Mutating a minibinder against an EthD domain-containing protein

An arginine on a strand of the target, an EthD domain-containing protein from Alphaproteobacteria, offered a partner its positive charge, its long side chain and its backbone. A 77-residue minibinder, built mainly of two helices, lay against it. All structures here were modeled, and every effect on binding should be read as a prediction, not a measurement.

Target sequence: MATAVLIVRARLTNMADRQQFDSWYSTEHLPNGVRLYHAQRAWRCWSRTNPLVHIALYEFASVEEADAILDSSALATQMADFDRVWGTGITRTREVVEVAEELYSPA

Starting binder: HSWDVEELDAKIADRIRLFREAWAGIIEPYRLGLAGDPEGITEEQFRETVAEEKLAFRQDMQHLQRLRARAQRRAQQ

Predicted structure:
């Protein structure tokens, strides 16, 4: 079965929030997401073309597992935690992608 | 924690309010951008922001409405 990735994109409205957002996501939100979603692994990025854009990625063993997150109580919990800390100013979107190919550089 | 129907109705109403506020809040940055102000946004940035807000709203509403349907079924049992 192909692995899949849940991609969560957030766009901050104020650069002044970036440092606190970065620290909070690293210490609380990403680890909680890995635990609640039962993700195999996760990572997160800041966009180089729009410094207000943060992207979190959660990997799953299958598309079915990743798709299930979109309708889950786990997602609701993470959304509520996000809203508790950041309120109304940060827009988020989500997309599940299926990994069609993964290549590694030779050692 | 499971939210009941009343809590979910409140969250749905709140999300609708936030969507309306997001629209109201983008007008001035767009106007500043048209005037060349470095704090404004470009037309492309405006279109992208609007598209993001609509998609986020659709996703959030679909999610909340599905949770509400489950809570409604629990309340009938």
């Amino acid at each position: 079965m192909a692995t899949a990735v849940l991609i969560v994109r957030a766009r901050l409205t104020n650069m002044a929030d970036r440092q606190q957002f970065d620290s909070w996501y690293s210490t609380e939100h990403l680890p909680n997401g890995v635990r609640l979603y039962h993700a195999q692994r996760a990572w997160r990025c800041w966009s180089r073309t729009n410094p207000l854009v943060h992207i979190a990625l959660y990997e799953f063993a299958s598309v079915e597992e990743a798709d299930a997150i979109l309708d889950s109580s786990a997602l609701a919990t993470q959304m509520a935690d996000f809203d508790r800390v950041w309120g109304t100013g940060i827009t988020r979107t989500r997309e599940v992608v299926e990994v069609a190919e993964e290549l590694y550089s030779p050692a | 924690h499971s939210w009941d129907v009343e809590e979910l109705d409140a969250k749905i109403a709140d999300r609708i309010r936030l969507f309306r506020e997001a629209w109201a809040g983008i007008i001035e940055p767009y106007r500043l951008g048209l005037a060349g102000d470095p704090e404004g946004i470009t037309e492309e940035q405006f279109r992208e922001t609007v598209a993001e807000e609509k998609l986020a709203f659709r996703q959030d509403m679909q999610h909340l409405q599905r949770l509400r349907a489950r809570a409604q079924r629990r309340a009938q049992q």

That arginine, target Arg94, met binder Gln59 and Asp60. Both belonged to the binder's second helix, which ran from target strand residues Arg9, Arg11 and Thr91 to a largely helical patch spanning Leu70 to Met79. Each round compared a variant with the reference, meaning the best design so far, initially the starting binder.

The first round tested Gln59Val. The binder's glutamine lay against target Arg94 and hydrogen-bonded to its backbone. The mutation was predicted to be deleterious, and no reliable binding arrangement emerged. Valine is short and nonpolar, so loss of that hydrogen bond was a likely cause.

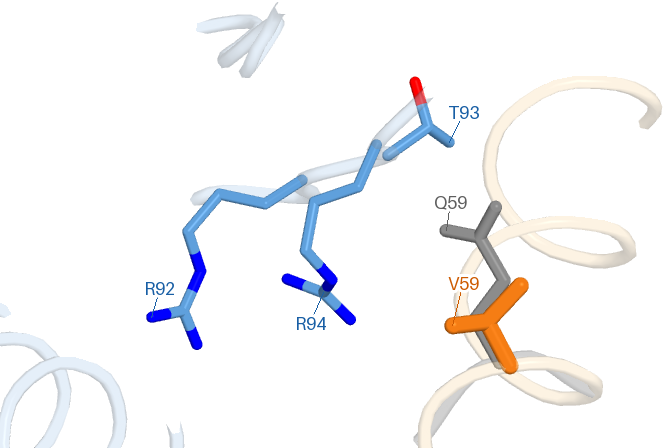
Gln59Val overlaid on the reference pose, with the old side chain in gray, the new one in orange and target Arg92, Thr93 and Arg94 in blue. Throughout, dashed lines are the polar contacts of just the one model drawn; some don't hold up in repeat predictions, and the text doesn't count them.

Ala56Val enlarged a second-helix residue that only grazed target Thr91, Arg92 and Thr93. The calculation disfavored it and could not place the binder with confidence. Sparse contact need not mean spare room: alanine may have let the helix sit close to the strand.

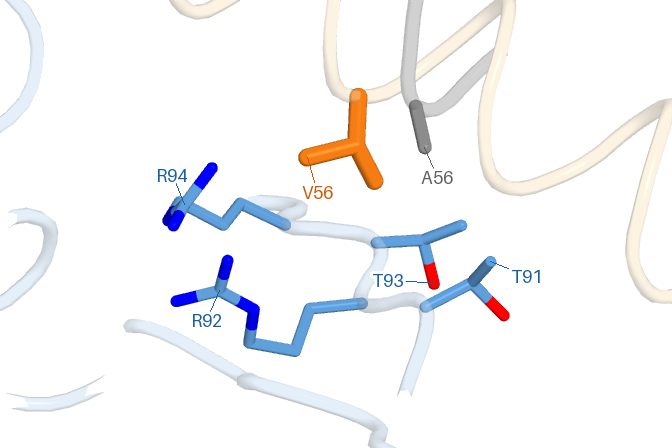
Ala56Val beside target Thr91, Arg92, Thr93 and Arg94.

Gln59Glu returned to the glutamine bonded to the backbone of target Arg94. It was expected to reduce affinity, and the complex became uncertain. An acid near arginine looks attractive, but glutamate lacks the amide hydrogens that glutamine can donate to a backbone carbonyl, which probably mattered more.

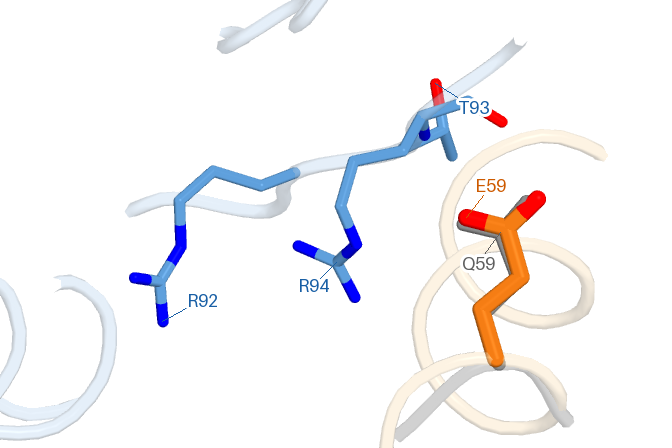
Gln59Glu overlaid on the reference pose near target Arg92, Thr93 and Arg94.

Earlier in the second helix, Thr49Gln replaced a threonine that scarcely reached target Arg11. This mutation was predicted to be beneficial and entered the reference. Gln49 rested against Arg11, suggesting that a longer polar side chain could span the gap while tolerating the charged surroundings.

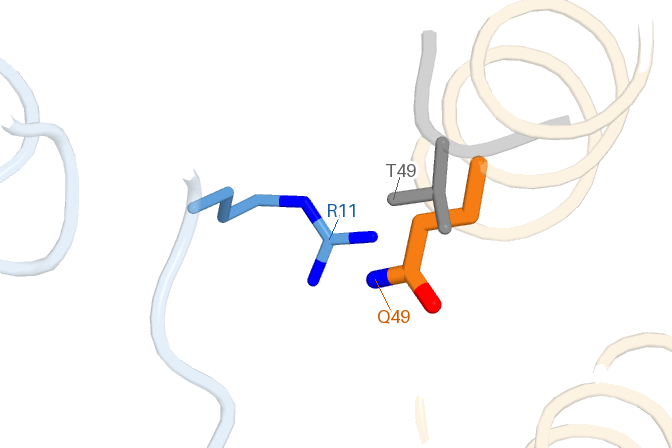
Thr49Gln beside target Arg11.

Gln59Tyr put an aromatic ring in place of the glutamine, which now touched target Thr93 as well as bonding to Arg94. The calculation strongly disfavored it, yielding no dependable pose. Tyrosine can donate a hydrogen bond, but its rigid bulk presumably could not reproduce glutamine's geometry.

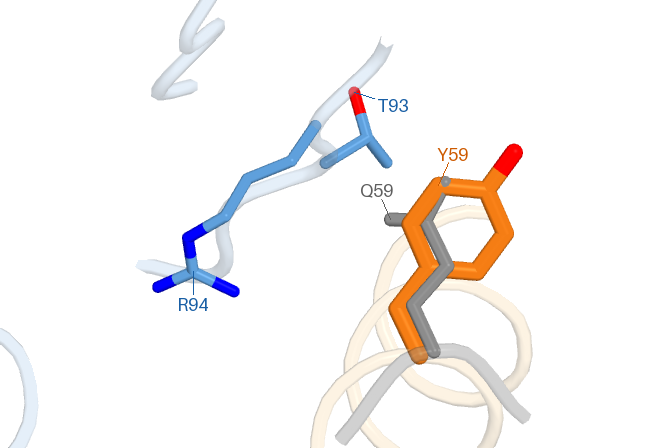
Gln59Tyr beside target Thr93 and Arg94.

Arg70Glu reversed the charge of a second-helix residue hydrogen-bonded to the backbone of target Asp71. A large loss of affinity was predicted, and the binder's placement was unresolved. Glutamate could not donate that bond and may also have been repelled by the aspartate.

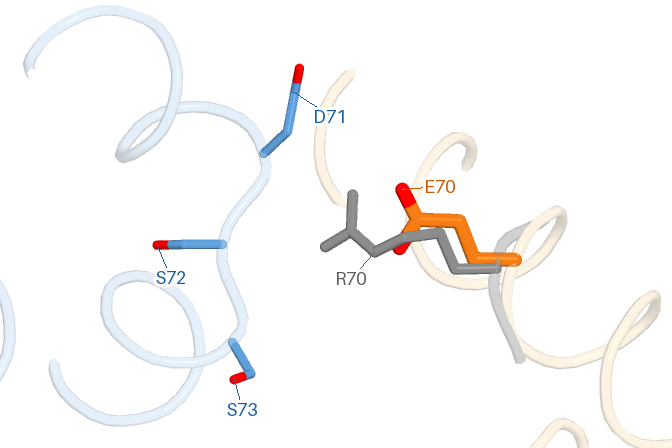
Arg70Glu overlaid on the reference pose near target Asp71, Ser72 and Ser73.

His63Leu altered the second helix where it faced the helical patch. The histidine contacted target Asp71, Leu75, Ala76 and Met79 and hydrogen-bonded to the backbones of Leu70 and Ala76. The mutation was expected to enhance affinity and was kept. Leucine preserved the packing without those bonds, although binder Gln59 lost touch with target Thr93. A nonpolar fit against Leu75, Ala76 and Met79 was apparently worth more than histidine's polar interactions.

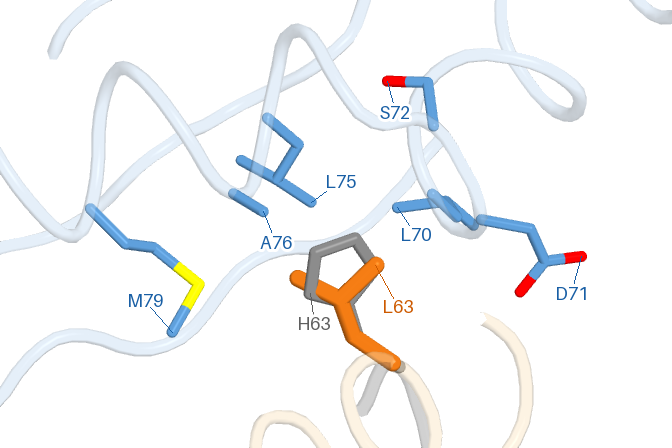
His63Leu among target Leu70, Asp71, Leu75, Ala76 and Met79.

In the binder's N-terminal loop, Trp3Asn removed a large ring resting on target Ala76 and Thr77. The change was predicted to be neutral, so tryptophan stayed. Asparagine merely brushed target Ser73, implying that the ring's packing had brought little net benefit.

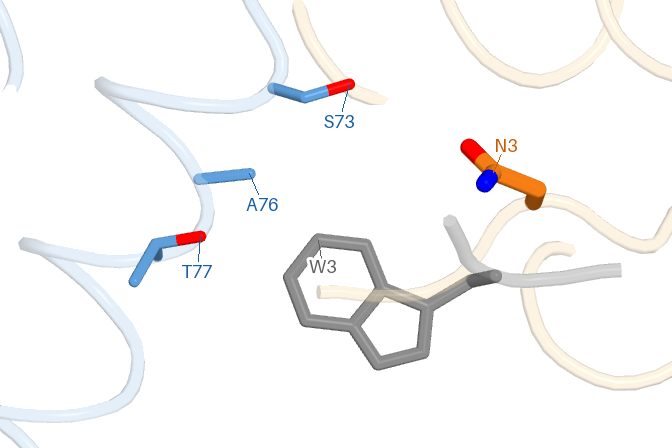
Trp3Asn near target Ser73, Ala76 and Thr77.

The next round combined Ala56Gln and Leu67Arg in the second helix. Ala56 lightly touched target Thr91 through Thr93, while Leu67 lay against target Ser72 and Ser73. The pair was predicted to be strongly deleterious and gave no trustworthy complex. Crowding at position 56 would agree with the valine result, but either mutation could have been responsible.

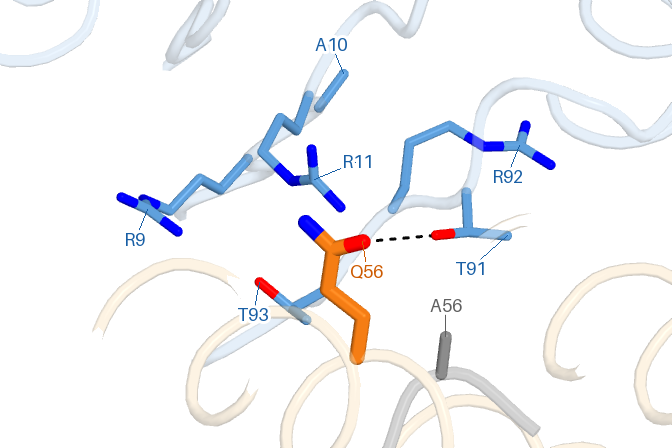
Ala56Gln near target Arg9, Arg11, Thr91, Arg92 and Thr93.

Pro29Arg changed a first-helix residue with no lasting target contact. Favored by the calculation, it was carried forward. The arginine reached Thr13 in a target loop. That added contact may have helped, as may the removal of proline, which tends to distort helices.

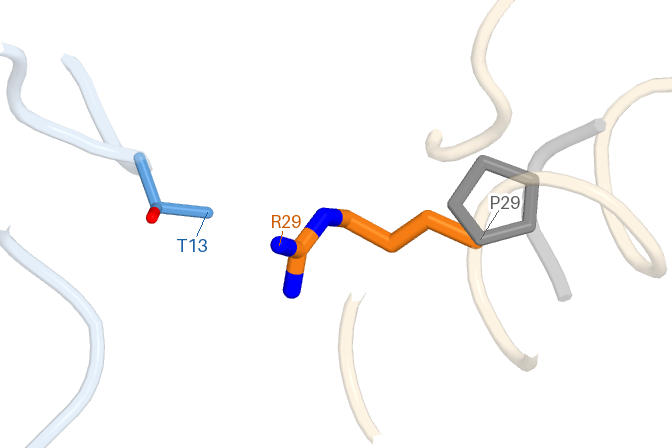
Pro29Arg beside target Thr13.

Leu63Ile swapped in an isomer of the leucine nestled against target Asp71, Leu75, Ala76 and Met79. Affinity was expected to fall. Isoleucine retained only Leu75 and Met79. Elsewhere, binder Gln59 regained target Thr93 but lost a backbone hydrogen bond to Arg94, and binder Leu67 lost target Ser73. Branching closer to the backbone probably fitted less well and shifted the helix.

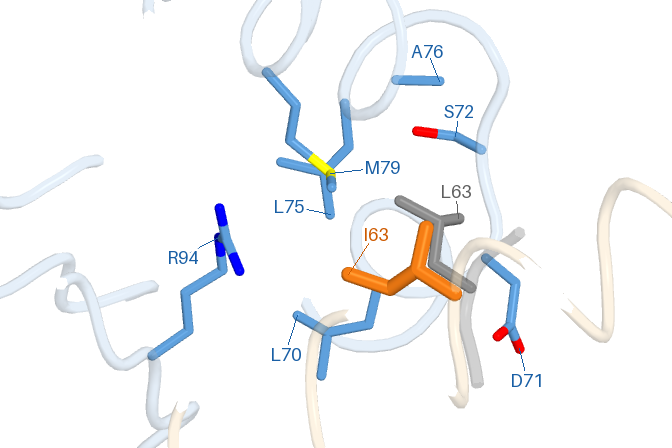
Leu63Ile among target Asp71, Leu75, Ala76, Met79 and Arg94.

Ser2Glu and Trp3Tyr were tried together in the N-terminal loop, where the serine had no steady partner and the tryptophan now touched target Ser73 and Thr77. The combination was predicted to be beneficial, and both joined the reference. Glu2 hydrogen-bonded to Ser73, while Tyr3 lay against Ser73 and hydrogen-bonded to Thr77. Pairing with these hydroxyl-bearing residues plausibly helped, though this round could not divide the credit.

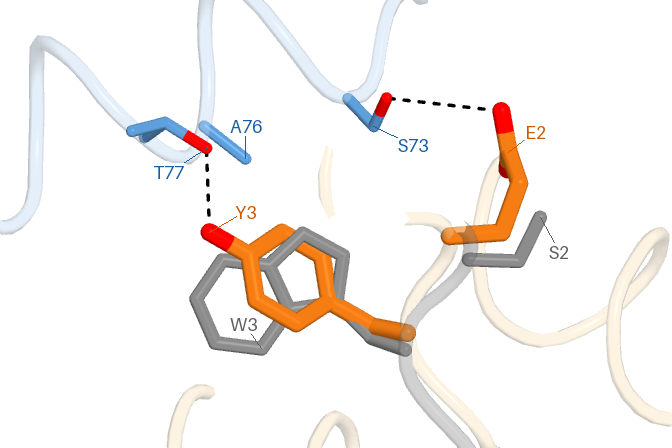
Ser2Glu and Trp3Tyr near target Ser73, Ala76 and Thr77.

Arg29His and Asp60Trp changed both helices at once. Binder Arg29 touched target Thr13, and Asp60 contacted target Met79 while forming a salt bridge with Arg94. The calculation disfavored the pair. His29 had no stable contact, and Trp60 kept Met79 without the salt bridge. Binder Glu52 and Leu63 stopped packing against target Arg11 and Met79, respectively, while binder Arg15 paired with target Asp83 but approached the similarly charged Arg92. The lost interactions probably outweighed the gain, with neither mutation isolated as the cause.

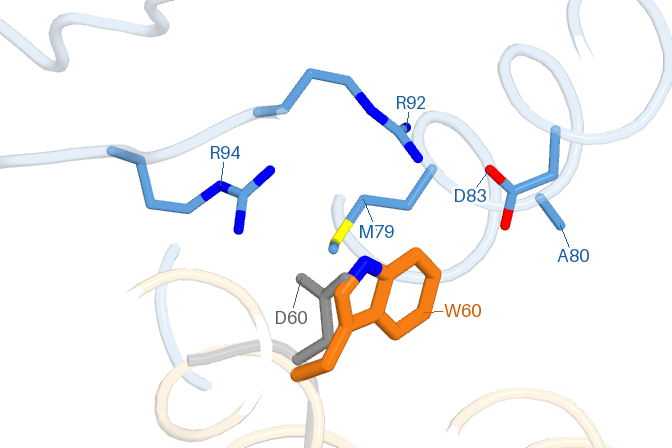
Asp60Trp near target Met79, Asp83, Arg92 and Arg94.

Glu2Lys reversed the charge of the loop residue bonded to target Ser73. Predicted affinity hardly changed, and glutamate was retained. Lysine found no regular partner, so the bond seemed dispensable. This pointed indirectly to Tyr3 as the more useful of the paired loop mutations.

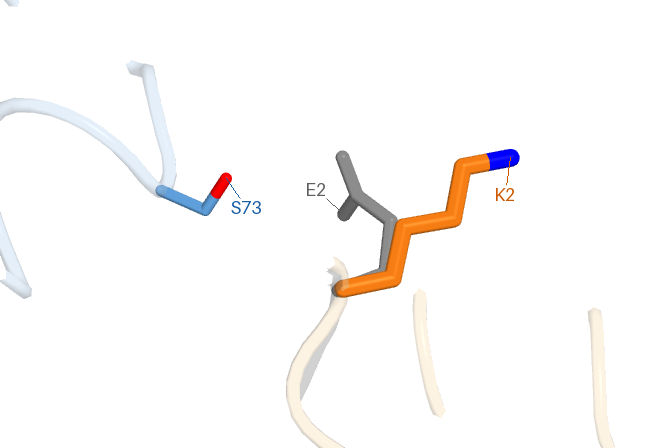
Glu2Lys near target Ser73.

Leu67Asn made a second-helix residue polar where it covered target Ser72 and Ser73. It was expected to reduce affinity sharply, and the binder had no well-defined position. Even beside serines, leucine may have supplied useful packing, and asparagine is also less suited to a helix.

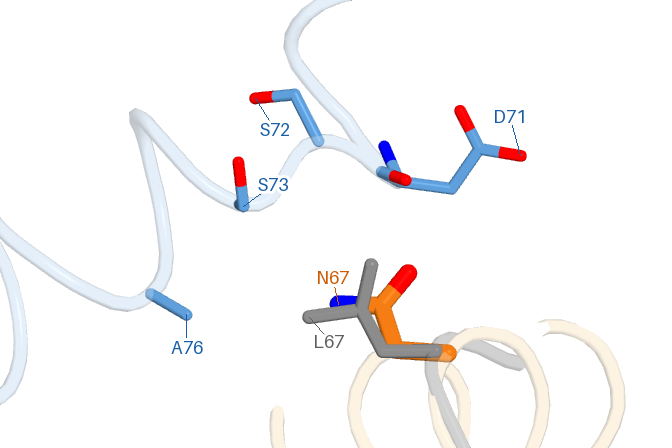
Leu67Asn overlaid on the reference pose near target Asp71, Ser72, Ser73 and Ala76.

Asp4Ser removed a charge from an N-terminal loop position without persistent target contact. The prediction was neutral, leaving the reference unchanged. Serine did not engage the target either, and binder Glu2 lost its bond to target Ser73, another sign that this bond mattered little.

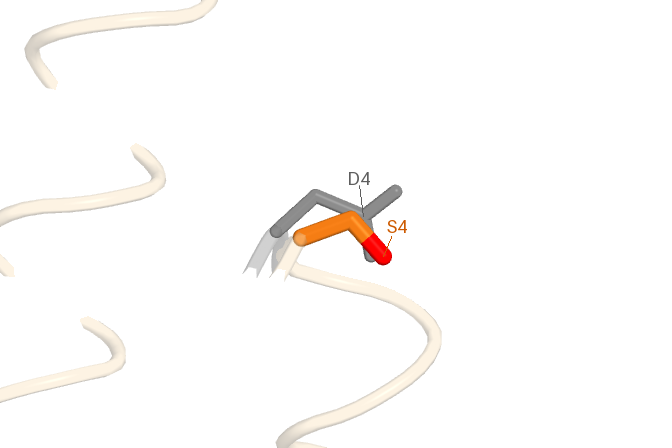
Asp4Ser, with no target residue close enough to be drawn.

In the first helix, Lys11Met replaced a lysine that skimmed target Ala80. The mutation was expected to enhance affinity and was adopted. Methionine settled against target Ala76, and binder Leu18 gained contact with target Gly87. An uncharged, flexible side chain likely suited this alanine-lined surface better.

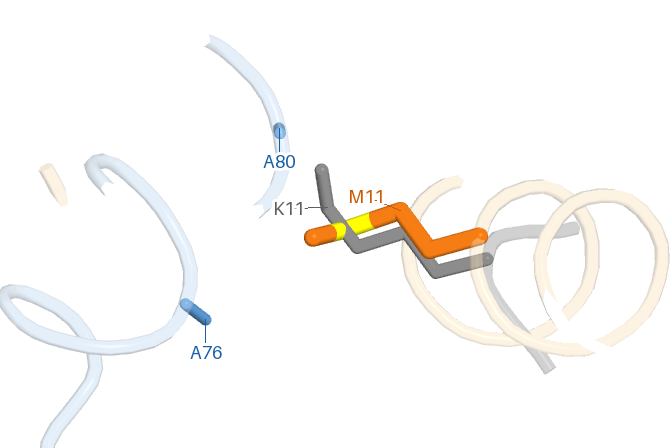
Lys11Met beside target Ala76 and Ala80.

Ala35Gln lengthened a first-helix residue that made no consistent contact with the target. It was predicted to be neutral and was not kept. Glutamine also stayed clear of the interface, which probably explained the indifference.

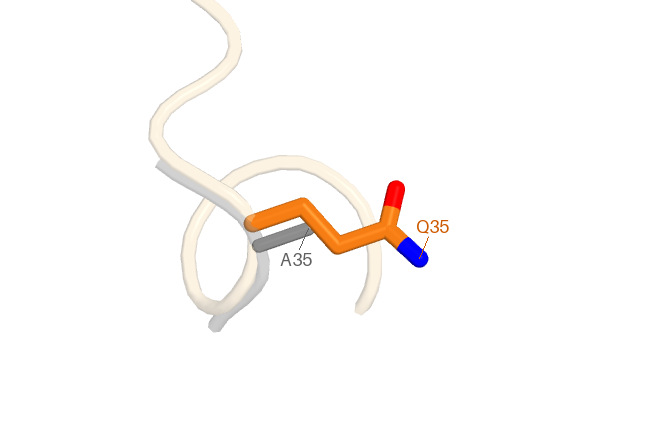
Ala35Gln, with no target residue near enough to be shown.

Leu63Ala shortened the leucine lying against target Asp71, Leu75, Ala76 and Met79. The calculation disfavored it heavily and produced no convincing bound arrangement. A methyl group presumably left this patch unfilled. Taken with histidine and isoleucine, it suggested that size, shape and nonpolar character all counted here.

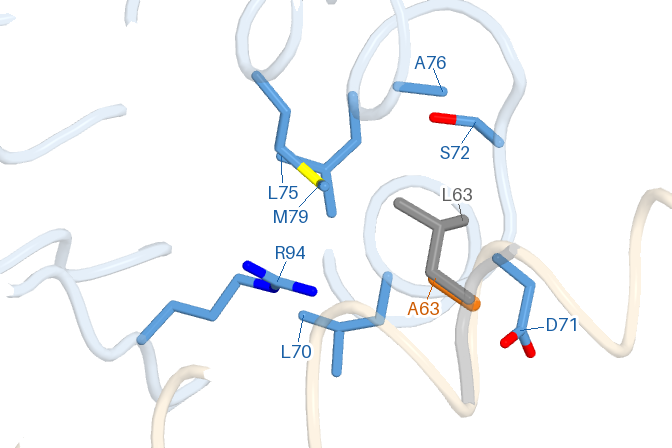
Leu63Ala overlaid on the reference pose among target Asp71, Leu75, Ala76 and Met79.

The best design of the series carried Ser2Glu, Trp3Tyr, Lys11Met, Pro29Arg, Thr49Gln and His63Leu. The calculation ranked it far above the start and modeled its interface with confidence.

Final binder: HEYDVEELDAMIADRIRLFREAWAGIIERYRLGLAGDPEGITEEQFREQVAEEKLAFRQDMQLLQRLRARAQRRAQQ

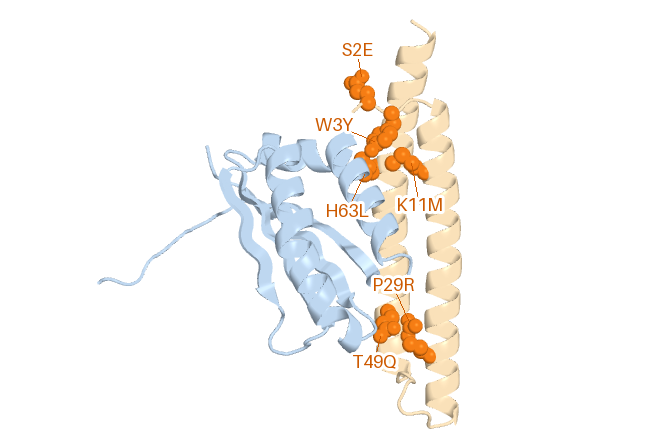
The whole final complex, with the target in pale blue, the binder in pale orange and side chains that differ from the start as orange spheres.

Against this target, the predictions favored a second helix that matched two kinds of surface. Along the strands, they preferred binder Gln59 for bonding to the backbone of target Arg94, a small alanine at 56, and glutamine at 49 to reach target Arg11. Binder Glu52 formed salt bridges with target Arg9 and Arg11, and Asp60 with Arg94, though neither acid was tested alone. On the helical patch, the preference was for leucines at binder positions 63 and 67 and arginine at 70, which joined the untested Arg66 in engaging target Asp71.

Around that core, the predictions favored nonpolar methionine at binder position 11, long-reaching arginine at 29 and probably a hydrogen-bonding tyrosine at 3, while positions 2, 4 and 35 tolerated the changes tried. They argued against replacing Gln59, enlarging Ala56, shrinking or rebranching Leu63, making position 67 polar, or placing an acid at position 70 opposite target Asp71.